Nanobody mutations against a pyridoxamine 5'-phosphate oxidase family protein

The starting design is a 112-residue nanobody modelled against a pyridoxamine 5'-phosphate oxidase family protein from Parenemella sanctibonifatiensis. All structures and outcomes here are predictions, untested by experiment.

Target: MSQTHTRAEESGRFEQLPADECWLLLEQSAVARLAYVLAGRLELLPVTFRTYEGDGVRGLVFRTAASTRLAGLVEPTDAVVELDELDPDTATGWSVVARVRTGPAPDGVELPQPWAPGQRDVCIGLQVTSISGRIVSAPQQS

Starting design: EVQLVESGGGLVQAGGSLRLSCVASGITLDNRFMAWYRQPPGNERDWVATIFGESQLYADSVKGRFTVSRDNAKNTLYLQMNSLEPEDTATYYCWDKKDSIWGQGTLVTVSS

Structure prediction before any mutation:
């Protein structure tokens, strides 16, 4: 039965995901939004990434040109990664947020294909210090 | 090519139960973000349940009565519907988020 359009309080329209399911979503994805502070300015940019795991550490890696501001993230700082996929027709999907520490990419990790071939890229590692996520669906009127 | 085929619908009296199946081909359902929707006659499509991994989410109208599950060996998504009510009458669809594929639907009619 269709709901009337009388607005009702909606709760429980999302569920927290365990960390391993957040990682499954990251592993199935290629682009994330990276938020960081540089020179007192909050920045937000998309990055193409891959996940990595080794020696009890999990994280993301991406490439950037040495001339970009992102290349400065080889110096360790705190940042936030966010991904989501919400289907606009169904309003159903998921979101994942990870807190990360930036730095040089670990040796030997598989790197994403650069969008433009270059001689040398700066490879940035994002070591995940915490991860959370949820599944969501559009609220229904009661 | 991904294809989803629902089955298990039919006529049932209020208070009864049905189990719907959604068989996938062209893909495996392992680690897929899947959902069930329903479309009551003459009305818009409503969300019913979502599953990813071991995580599930239910619409308030079905919580406690319906259970979504997956059998990876049979490549099948299930919707167990208990304590059915006439307002559960609808065509039920499964949906694969990655490819945005819908099945053909299976009709459930709940009589009072």
């Amino acid at each position: 039965m269709s709901q009337t359009h009388t607005r009702a309080e909606e709760s429980g329209r999302f569920e927290q995901l365990p960390a391993d399911e957040c990682w499954l979503l990251l592993e199935q994805s290629a682009v994330a939004r990276l938020a960081y502070v540089l020179a007192g300015r909050l920045e937000l940019l998309p990055v193409t990434f891959r996940t990595y795991e080794g020696d009890g550490v999990r994280g993301l890696v991406f490439r950037t040109a040495a001339s970009t501001r992102l290349a400065g993230l080889v110096e360790p700082t705190d940042a936030v990664v966010e991904l989501d996929e919400l289907d606009p027709d169904t309003a159903t999907g998921w979101s994942v947020v990870a807190r990360v520490r930036t730095g040089p990419a670990p040796d030997g990790v598989e790197l994403p294909q650069p969008w433009a071939p270059g001689q040398r890229d700066v490879c940035i590692g994002l070591q995940v210090t915490s991860i959370s996520g949820r599944i969501v669906s559009a609220p229904q009127q009661s | 090519e991904v294809q989803l085929v629902e089955s298990g619908g039919g006529l049932v009296q209020a208070g009864g139960s049905l189990r719907l199946s959604c068989v996938a081909s062209g893909i495996t359902l392992d680690n897929r973000f899947m959902a069930w929707y329903r479309q009551p006659p003459g009305n818009e499509r409503d969300w019913v349940a979502t599953i990813f991994g071991e995580s599930q989410l239910y619409a308030d109208s079905v919580k406690g009565r319906f259970t979504v599950s997956r059998d990876n060996a049979k490549n099948t998504l299930y919707l167990q519907m208990n304590s059915l009510e006439p307002e559960d009458t609808a065509t039920y669809y499964c949906w694969d988020k990655k490819d945005s594929i819908w099945g053909q639907g299976t009709l459930v009619t709940v009589s009072s």

Numbering is sequential along each chain, without an antibody scheme. Binder F33 in CDR1 lies across the target's strands at T92, G93, W94 and I135. In CDR2, F52 rests on the target helix carrying E21, L24 and L25, while CDR3 residues W95 and K97 sit around target E85, D87 and T92. The framework also takes part, with Y37 and W47 hydrogen bonding to target T92 and S137, respectively.

1. The first trial is E54Q/S55T. Both original residues hydrogen bond to target E21, E54 through its backbone. With these mutations, the predicted association improves, and the variant becomes the current lead. Both bonds persist, and T55 adds packing against target E15, L17 and I135. The extra methyl group may help, as may removing a negative charge near target E21.

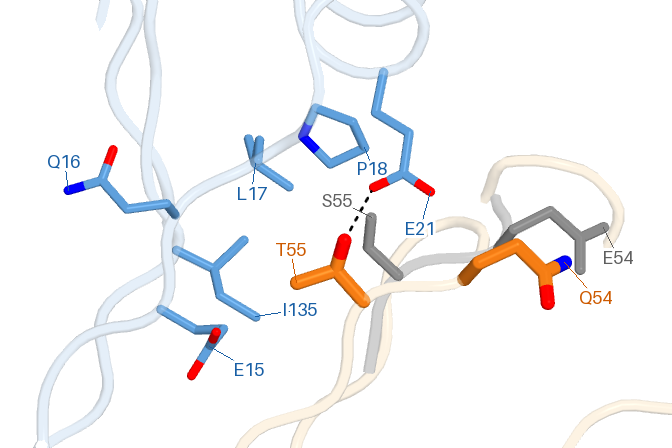
E54Q/S55T near target E15, L17, E21 and I135, with old side chains gray, new ones orange and target residues blue. Here and below, any dashes link polar atoms that lie close in one sampled model; only those that persist from model to model count as bonds in the text.

2. F52M/T55D changes the ring on the target helix and the threonine bonded to target E21. The binder is predicted to grip far worse than the current lead. No reliable pose emerges, though a lost ring and an acid beside a glutamate are both plausible causes.

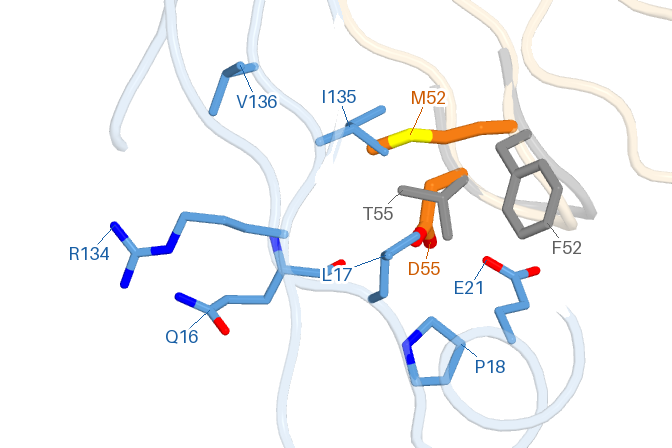
F52M/T55D laid onto the earlier pose, near target L17, E21 and I135.

3. F33L/L57D alters the ring against target W94 and the leucine spanning target R13 to E15, I135 and V136. Predicted binding is about the same, and the lead stays. L33 keeps only target G93 and W94, while D57 sits near the like-charged target E15. New packing, including binder T50 against target I135, may offset these apparent costs.

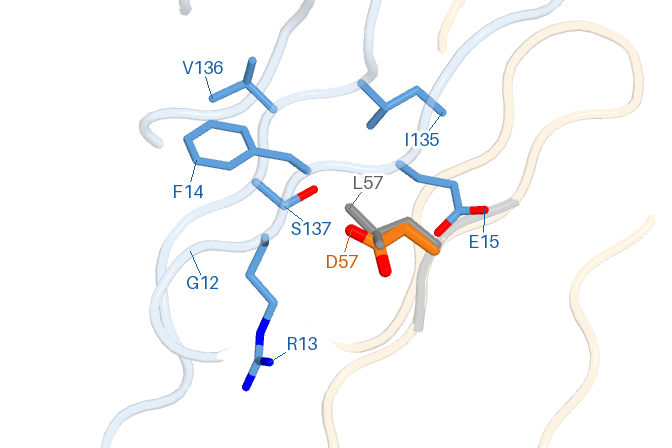
L57D beside target R13, E15 and I135.

4. K97L replaces a lysine that forms a salt bridge with target E85 and touches target G93 and W94. The modelled association strengthens, and the mutation is carried forward. L97 rests against target E85 without the salt bridge or the other contacts, so the contacts do not explain the gain.

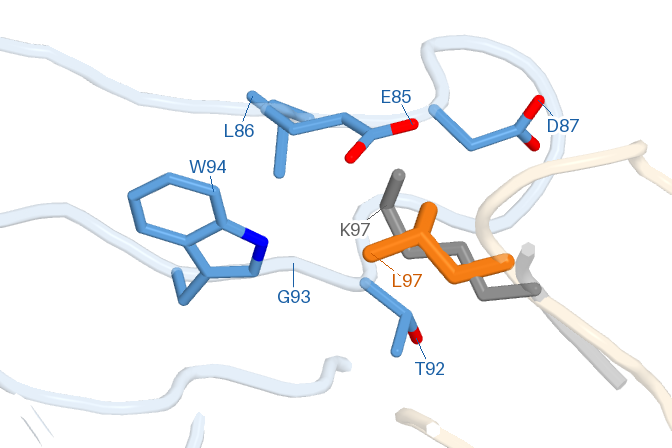
K97L among target E85, D87, G93 and W94.

5. F33Y/L97F enlarges the ring on the target strands and the leucine beside target E85. The computed grip is far worse. Y33 hydrogen bonds to the backbone of target G93 and V136, and F97 packs more widely, but binder Y37 loses a bond to the backbone of target T90. Two larger residues may crowd the same patch.

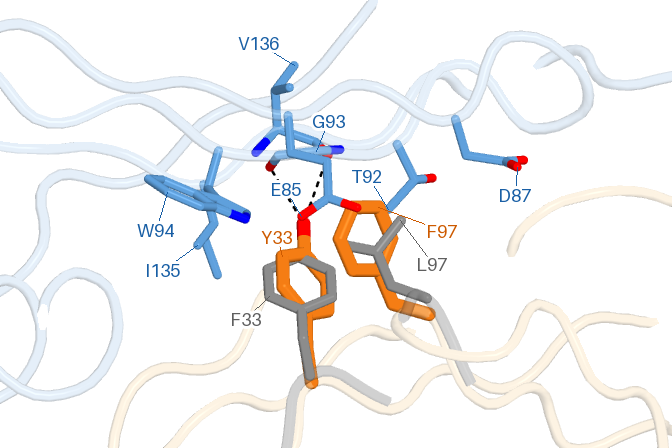
F33Y/L97F with target E85, G93, W94 and V136.

6. F33N/Q54S changes the ring over target G93 and W94 and the residue whose backbone bonds to target E21. The pair makes predicted binding far weaker. The binder cannot be placed with confidence, possibly because a small polar amide cannot replace the ring's packing.

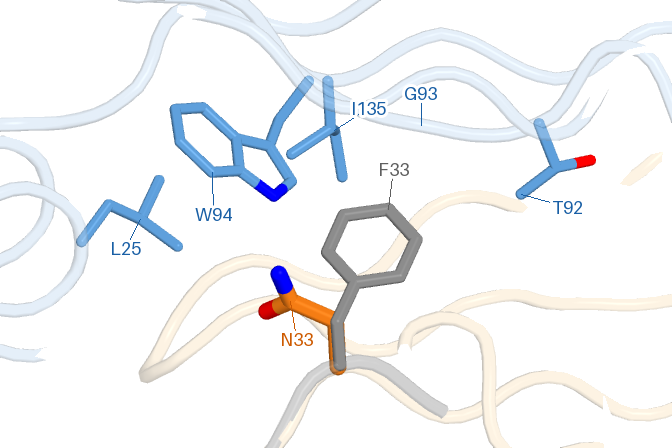
F33N laid onto the earlier pose, near target G93, W94 and I135.

7. Q54G/T55L/Q56N alters two residues bonded to target E21 and one that grazes target E15. The predicted association deteriorates sharply. Both bonds disappear, L55 meets target P18 instead of the threonine's partners, and binder N31 leaves the target helix. A more flexible backbone and a bulkier side chain may unseat the loop.

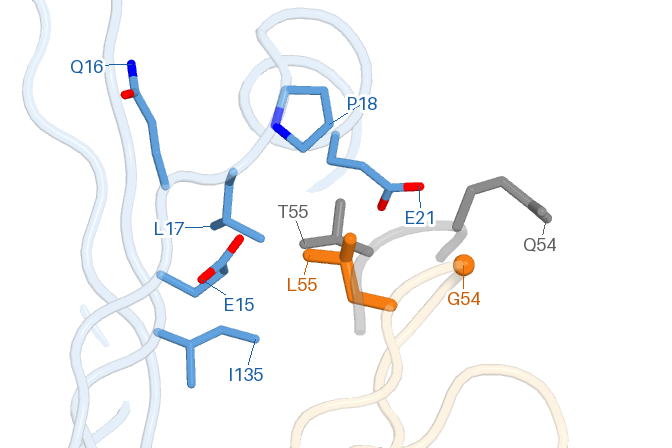
Q54G/T55L near target E15, P18 and E21.

8. G53V/Q56K/D99L changes peripheral residues: G53 brushes target E21, Q56 brushes target E15, and D99 has no lasting contact. The binder is predicted to grip better and becomes the current lead. V53 now packs against target E21, while K56 stays marginal and L99 remains uninvolved. Added packing or a less negative binder facing an acidic site could account for the gain.

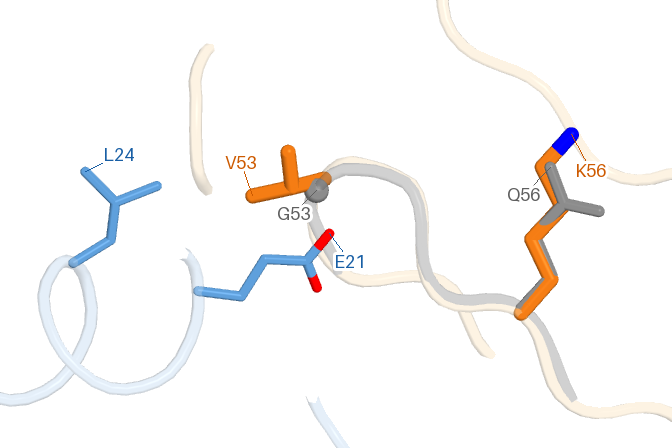
G53V/Q56K with target E21 and L24.

9. F33H swaps the ring covering target T92, G93, W94 and I135. This makes the binder bind worse in the model. H33 retains only target W94 and I135, suggesting that a smaller, more polar ring covers the strands less well.

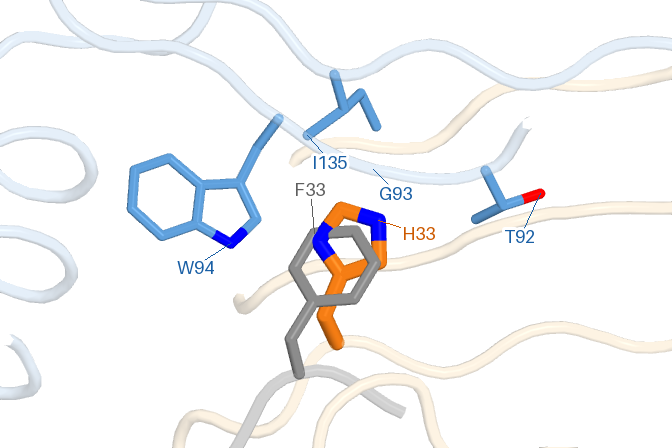
F33H against target T92, G93, W94 and I135.

10. F52Y/L57I/W95F changes residues lying, respectively, on the target helix, around target F14, and against target D87, T90 and T92. The computed association weakens. Y52 gains a hydrogen bond to target Q28 but loses target L24, I57 packs more broadly, and F95 loses target T92. The lost aromatic packing may outweigh the additions.

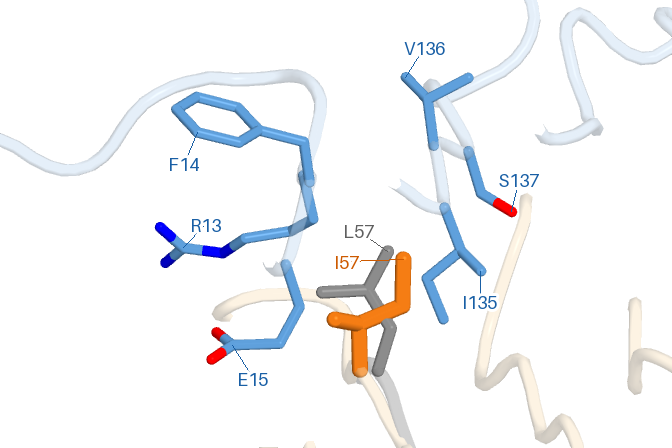
L57I beside target R13, F14, I135 and S137.

11. F33P/W95Q/S100V replaces two rings that share target T92 and a serine that skims target D87. The expected grip is far worse. No dependable pose results, and removing both rings probably strips away too much packing.

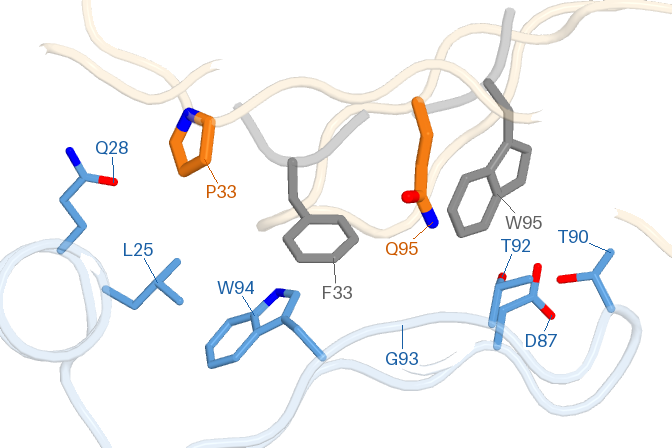
F33P/W95Q with target D87, T90, T92 and W94.

12. F52L changes only the ring on target E21, L24 and L25. The mutation weakens predicted binding. L52 keeps target L25 but otherwise meets L17, W94 and I135, while binder N31 and Y37 lose hydrogen bonds. The ring may help set how the whole binder sits.

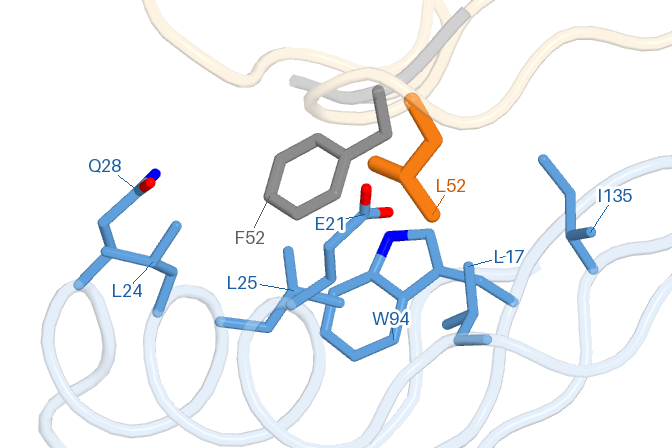
F52L among target L17, E21, L24 and L25.

13. F52V puts a smaller side chain at the same helix contact. The modelled association deteriorates. V52 reaches only target L25 and I135, and binder N31, Y37 and W47 lose hydrogen bonds. Hydrophobicity alone seems insufficient without the ring's reach to target L24.

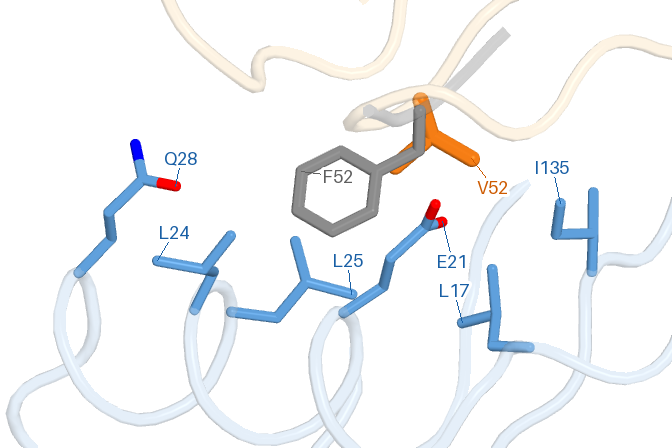
F52V near target L24, L25 and I135.

14. Q54E/L57D puts acids at the backbone contact with target E21 and in place of the leucine on target R13, F14, I135 and V136. The binder is predicted to grip about the same, so the lead is unchanged. E54 keeps its bond, and D57 touches target G12 and the like-charged E15. New contacts from binder T50 to target I135 and binder S100 to target D87 may compensate.

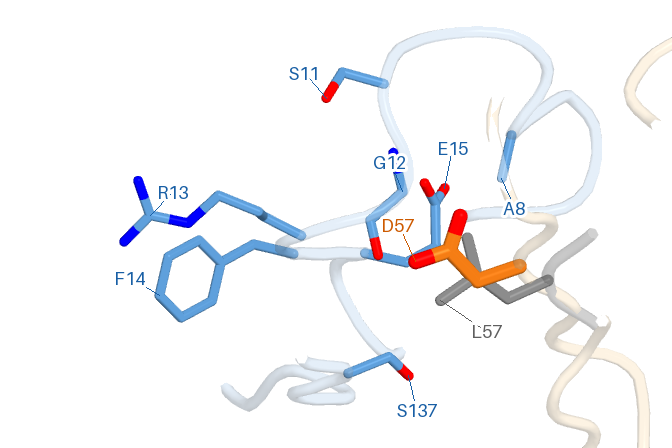
L57D near target G12, R13 and E15.

15. F52N/T55L/L57W replaces the CDR2 residues packed around target L24, L17 and F14, respectively. Together they make computed binding far worse. The binder adopts a different pose, with N52 bonded to target E85, L55 on target L25, W94 and I135, and W57 reaching target T92 and G93. The altered loop probably no longer fits its original site.

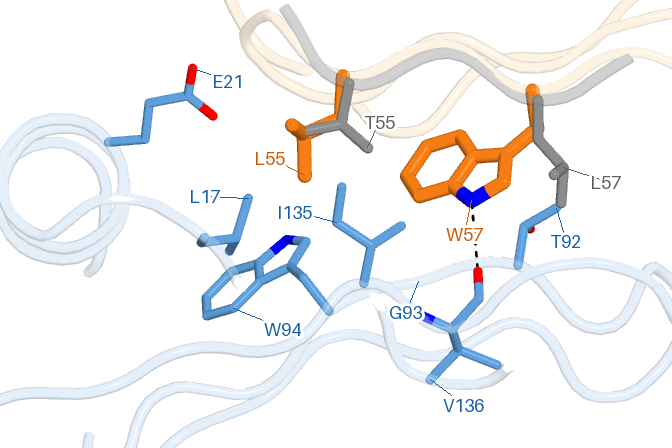
T55L/L57W near target T92, W94 and I135, with the old binder laid onto the new pose.

16. Q54S/L57D/L97H changes residues touching target E21, the target strands around F14, and target E85 and D87. The predicted association declines. The new residues hydrogen bond to target E21, S137 and the E85 backbone, respectively, while binder W47 loses its bond to target S137. The new polar contacts may not repay the cost of shedding water.

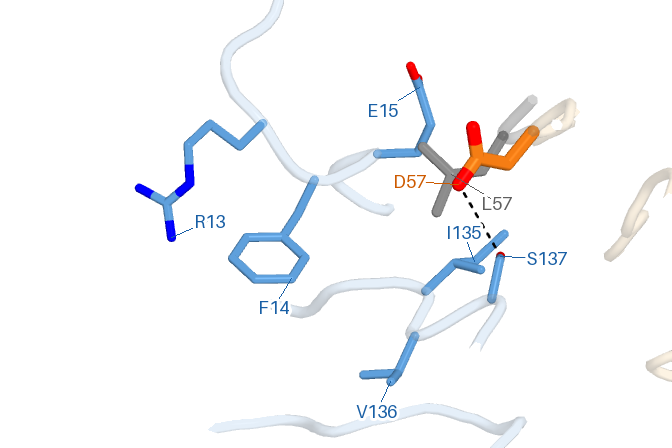
L57D with target E15, I135 and S137.

17. F33W enlarges the ring on target T92, G93, W94 and I135. The modelled grip is far worse. W33 trades target T92 and G93 for L17, and binder T55 loses its packing on target E15 and I135. The indole appears too large for this space.

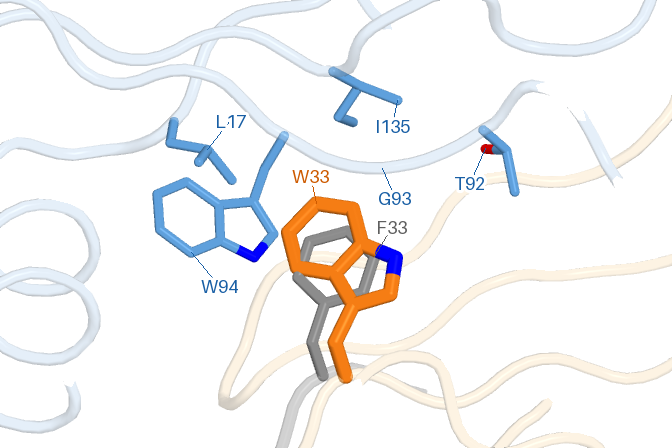
F33W among target L17, G93, W94 and I135.

18. W95S removes the indole lying against target D87, T90 and T92. This makes predicted binding far worse. S95 has no stable target contact, which suggests that the broad ring supplies packing its neighbours cannot replace.

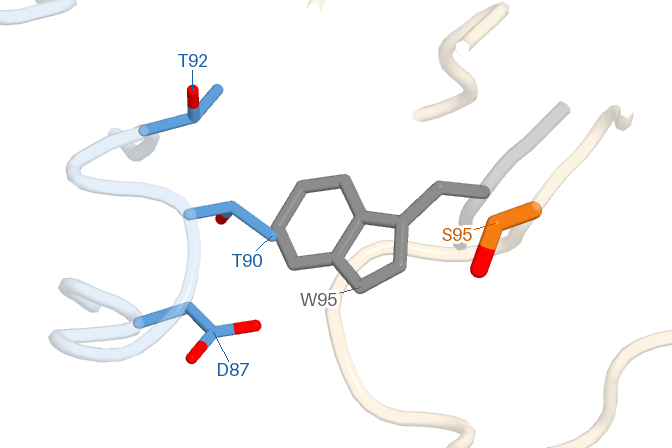
W95S beside target D87, T90 and T92.

The best design is the lead from trial 8, carrying G53V/E54Q/S55T/Q56K/K97L/D99L. It is predicted to bind far better than the start, with a confidently modelled interface.

Final design: EVQLVESGGGLVQAGGSLRLSCVASGITLDNRFMAWYRQPPGNERDWVATIFVQTKLYADSVKGRFTVSRDNAKNTLYLQMNSLEPEDTATYYCWDLKLSIWGQGTLVTVSS

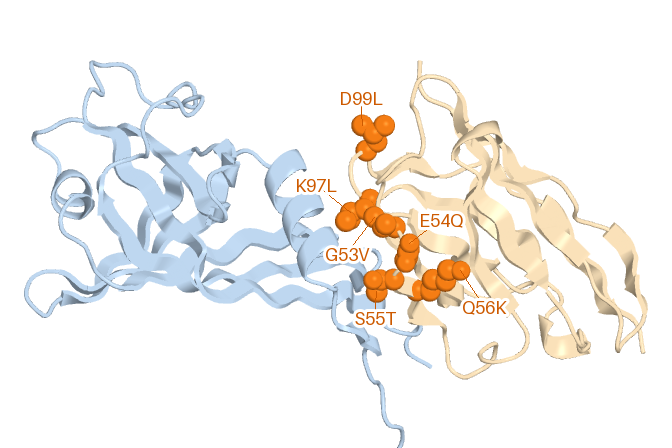
The final complex, with the target pale blue, the binder pale orange and side chains that differ from the start as orange spheres.

The predictions favor three aromatic anchors on the binder: F33 on the target strands, F52 on the target helix and W95 against target D87, T90 and T92. Every lone substitution tried at these positions weakens predicted binding, although leucine at 33 is tolerated alongside L57D. Binder N31, Y37 and W47 add hydrogen bonds around these anchors.

Near target E21, the favored loop has a small hydrophobic valine at 53, a backbone hydrogen bond from 54, and a threonine at 55 that both packs and bonds, though these gains come only from grouped mutations. Binder position 97 prefers leucine to lysine despite the lost salt bridge, and position 57 accepts aspartate in some combinations. The models argue against enlarging position 33 or making it polar, shrinking 52 or 95, and assuming that extra hydrogen bonds will make up for disturbed packing.